Student: Which surface of the target, an mRNA interferase from Hyphomicrobiales, does this nanobody cover?

The target is: MTTTTPAEKRFEPGEVYWVDLDPVVGSEQGGRRPVLILSDESLHRISGRILVCPITSNRQFWPTKVIIPPGCVVSGALLTDQARMLDRARARRYIGRLPDDLTVRVKHRIAAYMGIAPTLEPEAP

The starting nanobody is: EVQLLESGGGEVQPGGSLRLSCAASGFTLSSHSMSWYRQAPGKQREWVSTILNIGSTLYAESVKGRFTISRDNAKNTLYLQMSSLRAEDTAVYYCAANVVDPRTFESPIYWGQGTLVTVKP

Computed backbone of the complex, before any changes:
């Protein structure tokens, strides 16, 4: 089977991209917003998708927000309750990288919402 | 228009129970995270509890084991079941919603008008 794909950009956890959220991929009309990449290449290669955490400019406190510290490549808050899979083609422009400890904190929050912490490797009786 | 309307407050003896309700309109409650906050006289508004769209619940340490957040999606209504009430639980209780726009990631927070809970000394 022949499948034609464009050259694949490698995405790493901790990277921030502008993504196109318009219904039609490739539209330059509004809807571009920053996201934090959470997944690694193994997911991206298999699925053609990226797992992302959206970034909002609204810094008002909410229990699931993680505030981005000053001096980072973007400002705002990470919406840890809004993580989602997106087609990799929606990632338009690399912005930069957030600190690794911030990315780990986001992943821990999301894992906790699923009931994984503090026991990550339970053994059946 | 997003609106949140709390009800169910009142006076109660220490150790008693109350159930607060928050009727939501203008959005689907189950698609967003919802919280209860409270504000005692002369104090800052403090977070009490949150329910996520996926159903996970979070509680402030001061209310764990005594309060239960829940929702009824058919009625578009959020609840806070309060038990083992103490004098320090006296406050105006507010319902809040973080309504996130999936296309822009704008995330305004909407507040109700509040309902008063008084735990008698």
């Amino acid at each position: 089977m022949t499948t034609t794909t464009p050259a694949e950009k490698r995405f790493e956890p901790g990277e921030v991209y502008w993504v196109d959220l318009d219904p039609v991929v490739g539209s330059e009309q509004g809807g571009r917003r920053p996201v934090l990449i959470l997944s690694d290449e193994s997911l991206h290669r298999i699925s053609g998708r990226i797992l992302v955490c959206p970034i909002t400019s609204n810094r008002q406190f909410w229990p699931t927000k993680v505030i981005i510290p000053p001096g980072c490549v973007v400002s705002g808050a990470l919406l840890t309750d809004q993580a989602r899979m997106l087609d990799r083609a929606r990632a338009r422009r690399y912005i930069g990288r957030l600190p690794d400890d911030l990315t780990v904190r986001v992943k821990h929050r999301i894992a906790a919402y699923m009931g994984i912490a503090p026991t990550l490797e339970p053994e059946a009786p | 228009e997003v609106q949140l309307l709390e009800s169910g407050g009142g006076e109660v003896q220490p150790g008693g129970s109350l159930r607060l309700s928050c009727a939501a309109s203008g959005f689907t409650l189950s698609s967003h995270s919802m919280s209860w906050y409270r504000q005692a006289p002369g104090k800052q508004r403090e977070w009490v509890s949150t329910i996520l769209n996926i159903g996970s619940t979070l509680y402030a340490e001061s209310v764990k084991g005594r309060f239960t957040i829940s929702r009824d999606n058919a009625k578009n209504t959020l609840y806070l079941q309060m038990s083992s009430l103490r004098a320090e639980d006296t406050a105006v209780y507010y319902c809040a919603a973080n309504v996130v726009d999936p296309r822009t990631f704008e995330s305004p927070i909407y507040w109700g008008q509040g309902t008063l809970v008084t735990v008698k000394p």

Tutor: It covers a patch of strands and loops, plus part of a helix. Every statement about binding here is inferred from computed structures, with nothing measured. Numbering is sequential along each chain, not an antibody scheme.

Student: The first step pairs p.Thr50Leu with p.Asn98Trp. In CDR2, Thr50 grazes the target's Pro63; in CDR3, Asn98 rests against the target's Trp62. What happens?

Tutor: The pair badly underperforms the starting design in silico. No reliable pose emerges. Crowding near Trp62 is plausible, but neither swap is isolated.

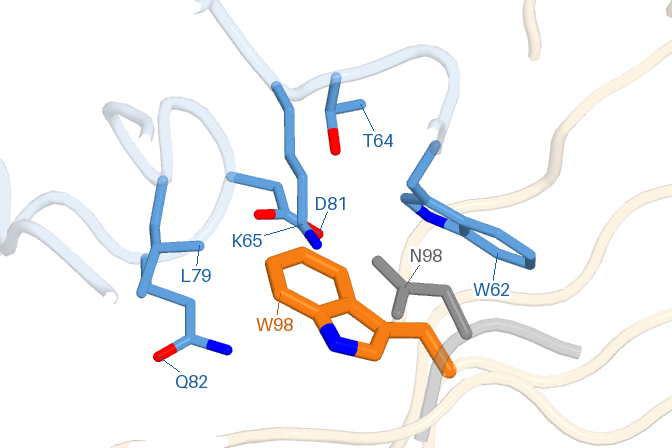
The swap p.Asn98Trp, old side chain gray and new orange, with target residues including Trp62, Lys65 and Asp81 in blue. The close-ups each come from a single predicted structure, whose polar contacts are dashed; the discussion ignores those that don't recur across predictions.

Student: What about p.Ala97Arg with p.Asn98Gly? Both CDR3 residues meet the target's Trp62, Ala97 only faintly.

Tutor: This is predicted to be very harmful. The binder's placement becomes uncertain, perhaps because arginine adds bulk and charge while glycine removes support for the ring.

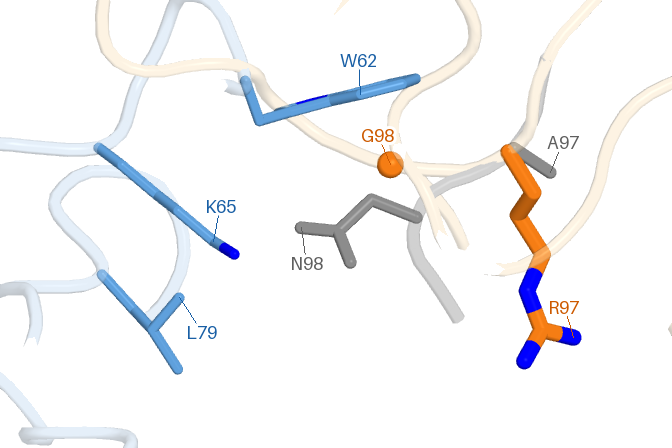
The swaps p.Ala97Arg and p.Asn98Gly, overlaid on the earlier pose, with target Trp62, Lys65 and Leu79.

Student: And p.Phe105Ile? This CDR3 ring lies against target Leu21, Arg33, Val35, Pro54 and Ile55, and its backbone hydrogen-bonds to Thr56.

Tutor: It underperforms in silico. Isoleucine reaches target Leu79 but loses Val35, Ile55 and the Thr56 bond, and binder Ser107 also loses its bond to Thr56. The smaller side chain probably underfills this largely hydrophobic pocket.

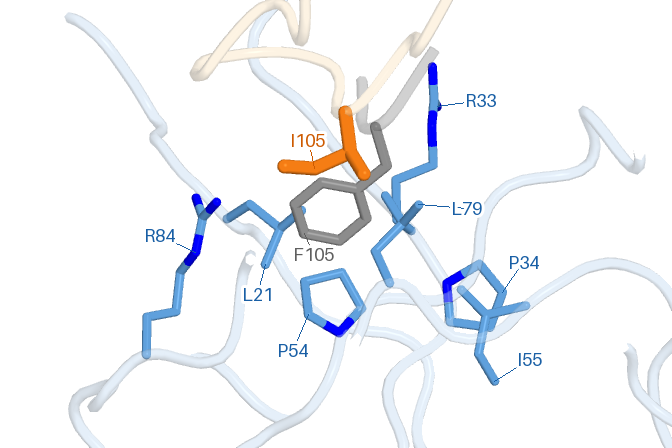
The swap p.Phe105Ile among target Leu21, Arg33, Pro54 and Leu79.

Student: Back beside the target's Trp62, how do p.Ala97Trp and p.Asn98Phe fare together?

Tutor: They underperform by a wide margin in silico. There is no trustworthy pose to inspect. Aromatic rings can stack, but these may lack the room.

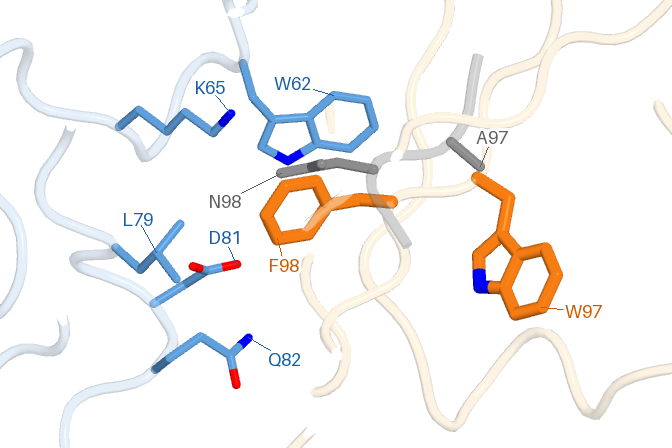
The swaps p.Ala97Trp and p.Asn98Phe near target Trp62, Lys65 and Asp81.

Student: In CDR3, Val100 touches target Leu79 and Gln82. What does p.Val100Tyr do?

Tutor: It is predicted to be harmful. Tyrosine adds target Pro54, but binder Ser33 and Thr104 lose hydrogen bonds to target Asp81 and Arg33, and binder Ser56 loses packing against target Tyr113. Accommodating the ring seems to shift the binder.

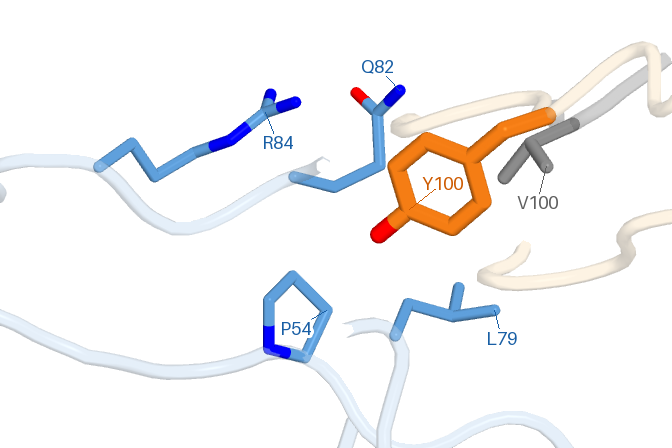
The swap p.Val100Tyr with target Pro54, Leu79 and Gln82.

Student: What about p.Ala97Val alone, where alanine just brushes the target's Trp62?

Tutor: It is predicted to be harmless, with no real gain, so the starting design remains the running best. Valine makes the same glancing contact, suggesting that modest growth fits here.

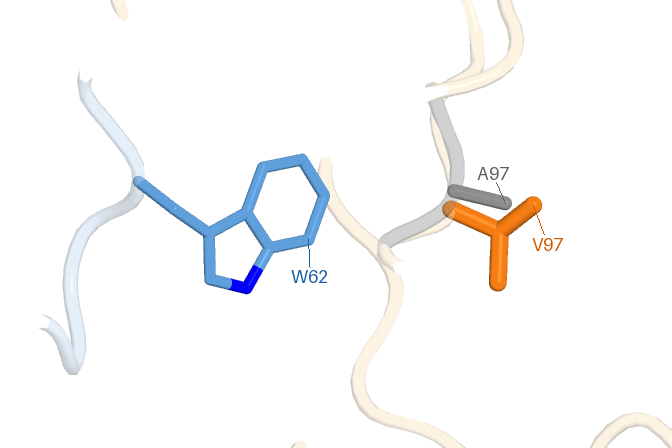
The swap p.Ala97Val beside target Trp62.

Student: The next step combines p.Thr104Ser and p.Ser107Asp in CDR3. Thr104's backbone hydrogen-bonds to target Arg33. Ser107 bonds to target Thr56 and Lys65, and through its backbone to Asn58.

Tutor: The pair outperforms the start in silico and becomes the running best. Ser104 keeps the backbone bond, while Asp107 trades the Lys65 bond for a salt bridge with Arg33, a likely source of the gain. Binder Asp101 gains a backbone bond to Arg33, and binder Phe105 exchanges target Leu21, Val35 and Pro54 for Trp18 and Pro34.

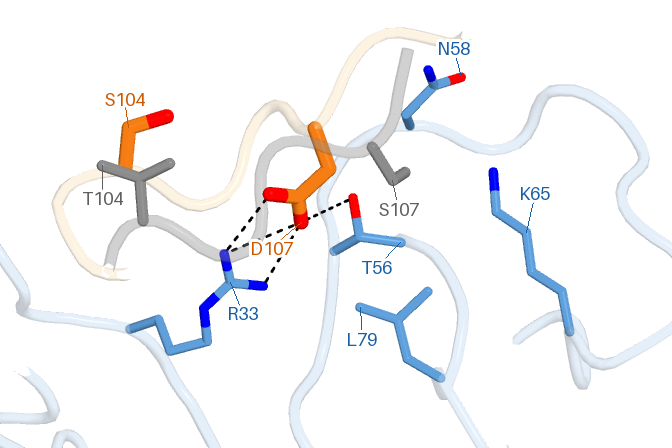
The swaps p.Thr104Ser and p.Ser107Asp with target Arg33, Thr56, Asn58 and Lys65.

Student: Suppose p.Asp107Ser removes the carboxylate facing target Arg33, while Ser104 stays?

Tutor: That underperforms the running best in silico. Serine still bonds to target Thr56 and Asn58, but the salt bridge goes, as does binder Asp101's bond. This isolates position 107 and suggests that its charge matters.

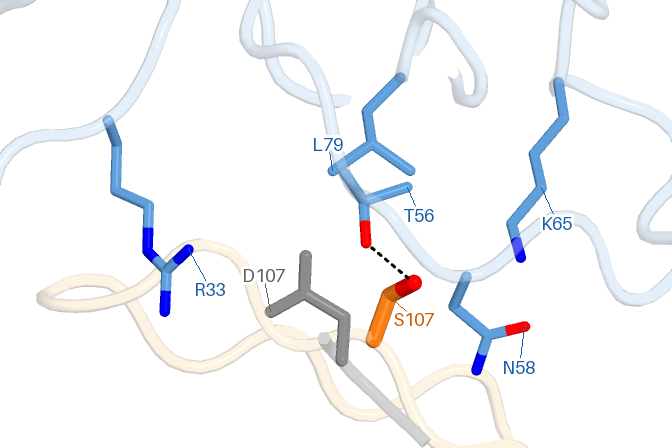
The swap p.Asp107Ser with target Arg33, Thr56 and Leu79.

Student: How about p.Thr50Asn, at CDR2's light contact with target Pro63?

Tutor: The swap is predicted to be harmful. Asparagine sits more snugly against Pro63 and other contacts appear, though binder Ile54 leaves target Tyr113. These contacts don't clearly explain the decline.

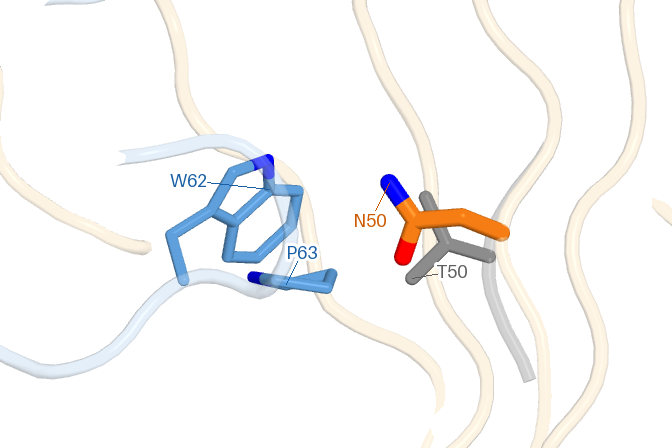
The swap p.Thr50Asn beside target Trp62 and Pro63.

Student: In CDR3, Asp101 and Ser104 both make backbone hydrogen bonds to target Arg33. What follows from p.Asp101Pro with p.Ser104Thr?

Tutor: The design underperforms severely in silico. Thr104 keeps its bond, whereas Pro101 has no consistent target contact. Proline may distort the loop, although it isn't tested alone.

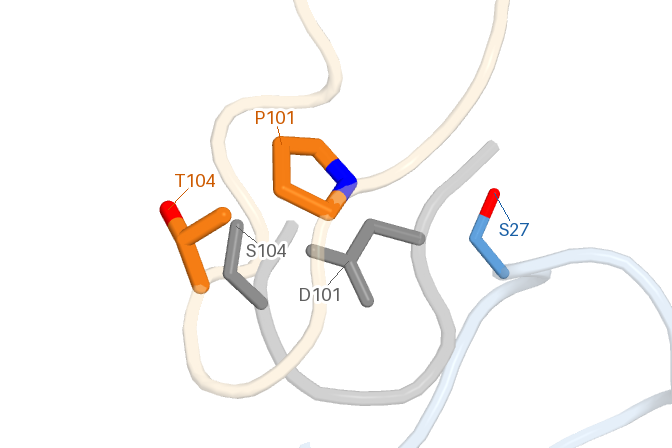
The swaps p.Asp101Pro and p.Ser104Thr with target Ser27.

Student: In CDR2, Leu52 leans on Tyr113 in the target's helix. And p.Leu52Ile?

Tutor: It is predicted to be helpful and joins the running best. Isoleucine keeps Tyr113 and also touches target Asp81. Branching closer to the backbone probably fits this spot better at the same size.

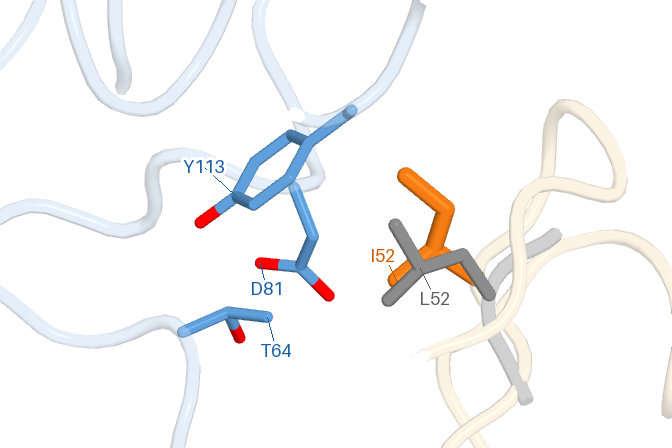
The swap p.Leu52Ile with target Thr64, Asp81 and Tyr113.

Student: With Ile52 in place, what does p.Asp107Ser do? The aspartate still engages target Arg33, Thr56 and Asn58.

Tutor: Again it underperforms in silico. Serine loses the salt bridge and the Thr56 hydrogen bond, and CDR3 loses backbone bonds to target Gly31 and Ser57. Aspartate may help position the whole loop.

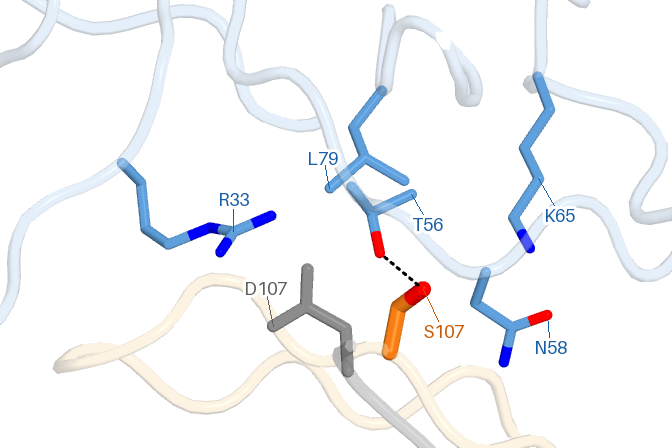
The swap p.Asp107Ser near target Arg33, Thr56 and Asn58.

Student: And that same swap, p.Asp107Ser, together with p.Asn98Asp, where asparagine lies against target Trp62?

Tutor: The combination is predicted to be harmful. Asp98 keeps the Trp62 contact, and Ser107 bonds to target Lys65 but lacks the salt bridge. An acid at 98 apparently cannot replace one at 107; its own effect is unclear.

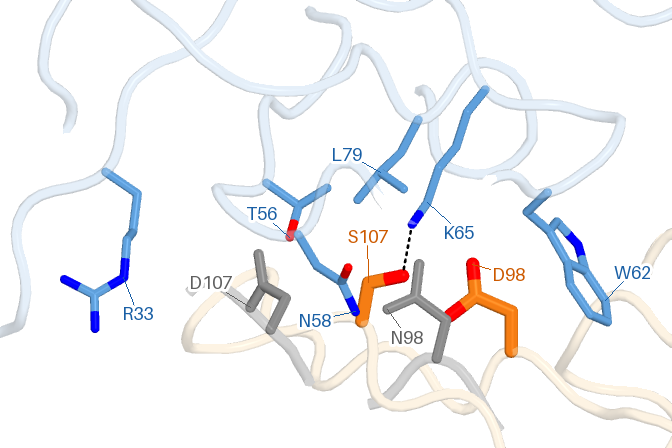
The swaps p.Asn98Asp and p.Asp107Ser with target Arg33, Trp62 and Lys65.

Student: Next come p.Ser35Glu and p.Ser104Met. CDR1's Ser35 sits against target Trp62, and Ser104 has its backbone bond to target Arg33.

Tutor: Together they are predicted to be very harmful. The complex has no dependable arrangement. A long, charged side chain beside Trp62 could be responsible, but methionine may contribute.

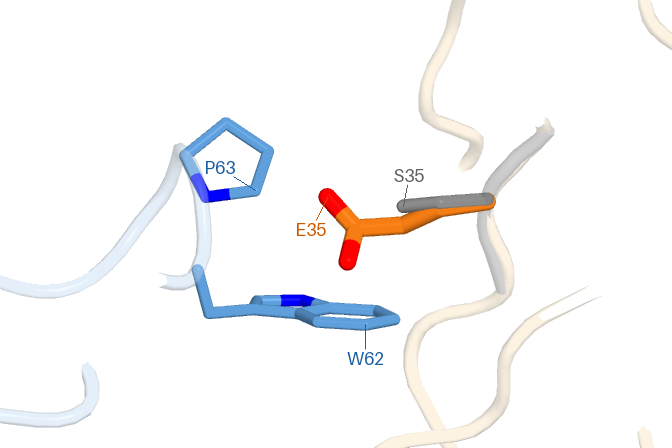
The swap p.Ser35Glu, overlaid on the earlier pose, with target Trp62 and Pro63.

Student: What about p.Ser31Gly in CDR1, where the serine's backbone bonds to target Gln82?

Tutor: It is predicted to be harmless, but isn't carried forward. Glycine only skims Gln82, so that bond appears dispensable.

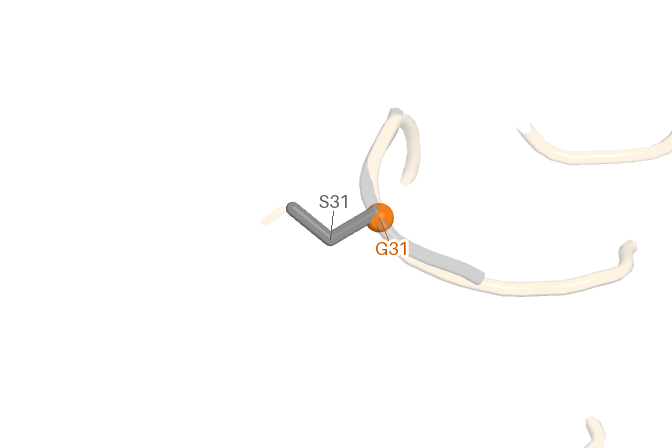
The swap p.Ser31Gly, with no target residue near enough to draw.

Student: Now take p.Phe105Trp with p.Pro108Arg in CDR3. Phe105 currently touches target Trp18, Arg33, Pro34, Thr56 and Ser57, with backbone bonds to Thr56 and Ser57. Pro108 hardly reaches target Asn58.

Tutor: This step outperforms the running best in silico, and both swaps are kept. Trp105 nestles among target Val19, Leu21, Arg33, Val35, Pro54, Arg84 and Leu86, while Arg108 stays peripheral. Binder Glu106 takes over the Arg33 salt bridge from Asp107, and binder Asp101 and Pro102 lose backbone bonds. The larger ring plausibly fills the pocket better, consistent with isoleucine's result there, but neither swap is tested alone.

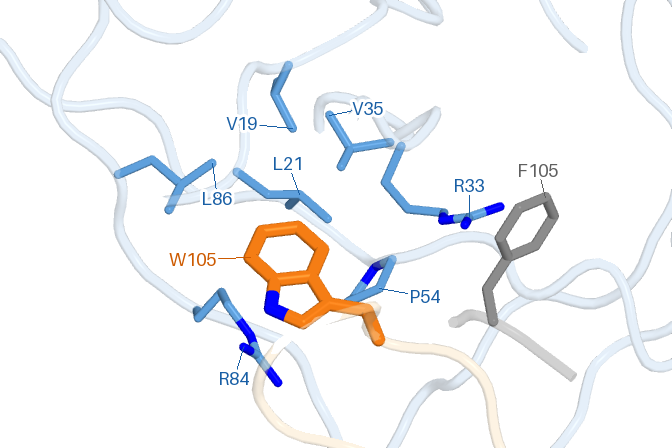
The swap p.Phe105Trp, with the old binder overlaid on the new pose, among target Val19, Leu21, Arg33, Val35 and Leu86.

Student: How do p.Ser35Val and p.Ser56Ile fare? Ser35 touches target Trp62, while CDR2's Ser56 rests on target Tyr113 and hydrogen-bonds to its backbone.

Tutor: They underperform heavily in silico. Val35 touches Trp62 and Pro63, Ile56 keeps its packing without the bond, and binder Leu58 leaves target Thr119. Crowding at 35, the missing hydroxyl at 56, or both could be responsible.

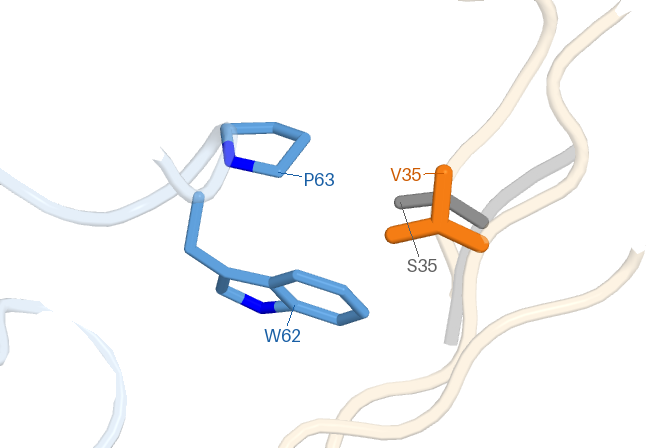
The swap p.Ser35Val beside target Trp62 and Pro63.

Student: Which design is best overall?

Tutor: The one carrying p.Leu52Ile, p.Thr104Ser, p.Phe105Trp, p.Ser107Asp and p.Pro108Arg. It far outperforms the start in silico, with a confidently predicted interface.

Its sequence is: EVQLLESGGGEVQPGGSLRLSCAASGFTLSSHSMSWYRQAPGKQREWVSTIINIGSTLYAESVKGRFTISRDNAKNTLYLQMSSLRAEDTAVYYCAANVVDPRSWEDRIYWGQGTLVTVKP

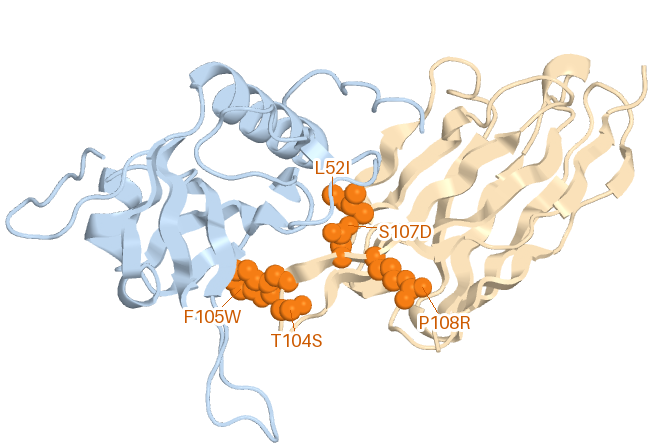
The whole complex, target pale blue and binder pale orange, with side chains that differ from the start as orange spheres.

Student: So what does this target want from a binder?

Tutor: The predictions favor a large aromatic at binder position 105, filling the pocket around target Leu21, Val35 and Pro54. They also favor acidic residues facing the nearby positive charges: in the best design, binder Glu106 pairs with target Arg33, and binder Asp107 pairs with target Lys65 while bonding to Thr56.

Around target Trp62, they favor keeping the binder's compact Ser33, Ser35, Ala96 and Asn98. At target Tyr113, the preferred design offers Ile52 for packing and Ser56 for a hydrogen bond.

The single swaps to avoid are isoleucine at 105, serine at 107, tyrosine at 100 and asparagine at 50. The predictions also disfavor added bulk at 35, very large residues at 97 or 98, glycine at 98, proline at 101 and losing the hydroxyl at 56, although those warnings rest on paired swaps.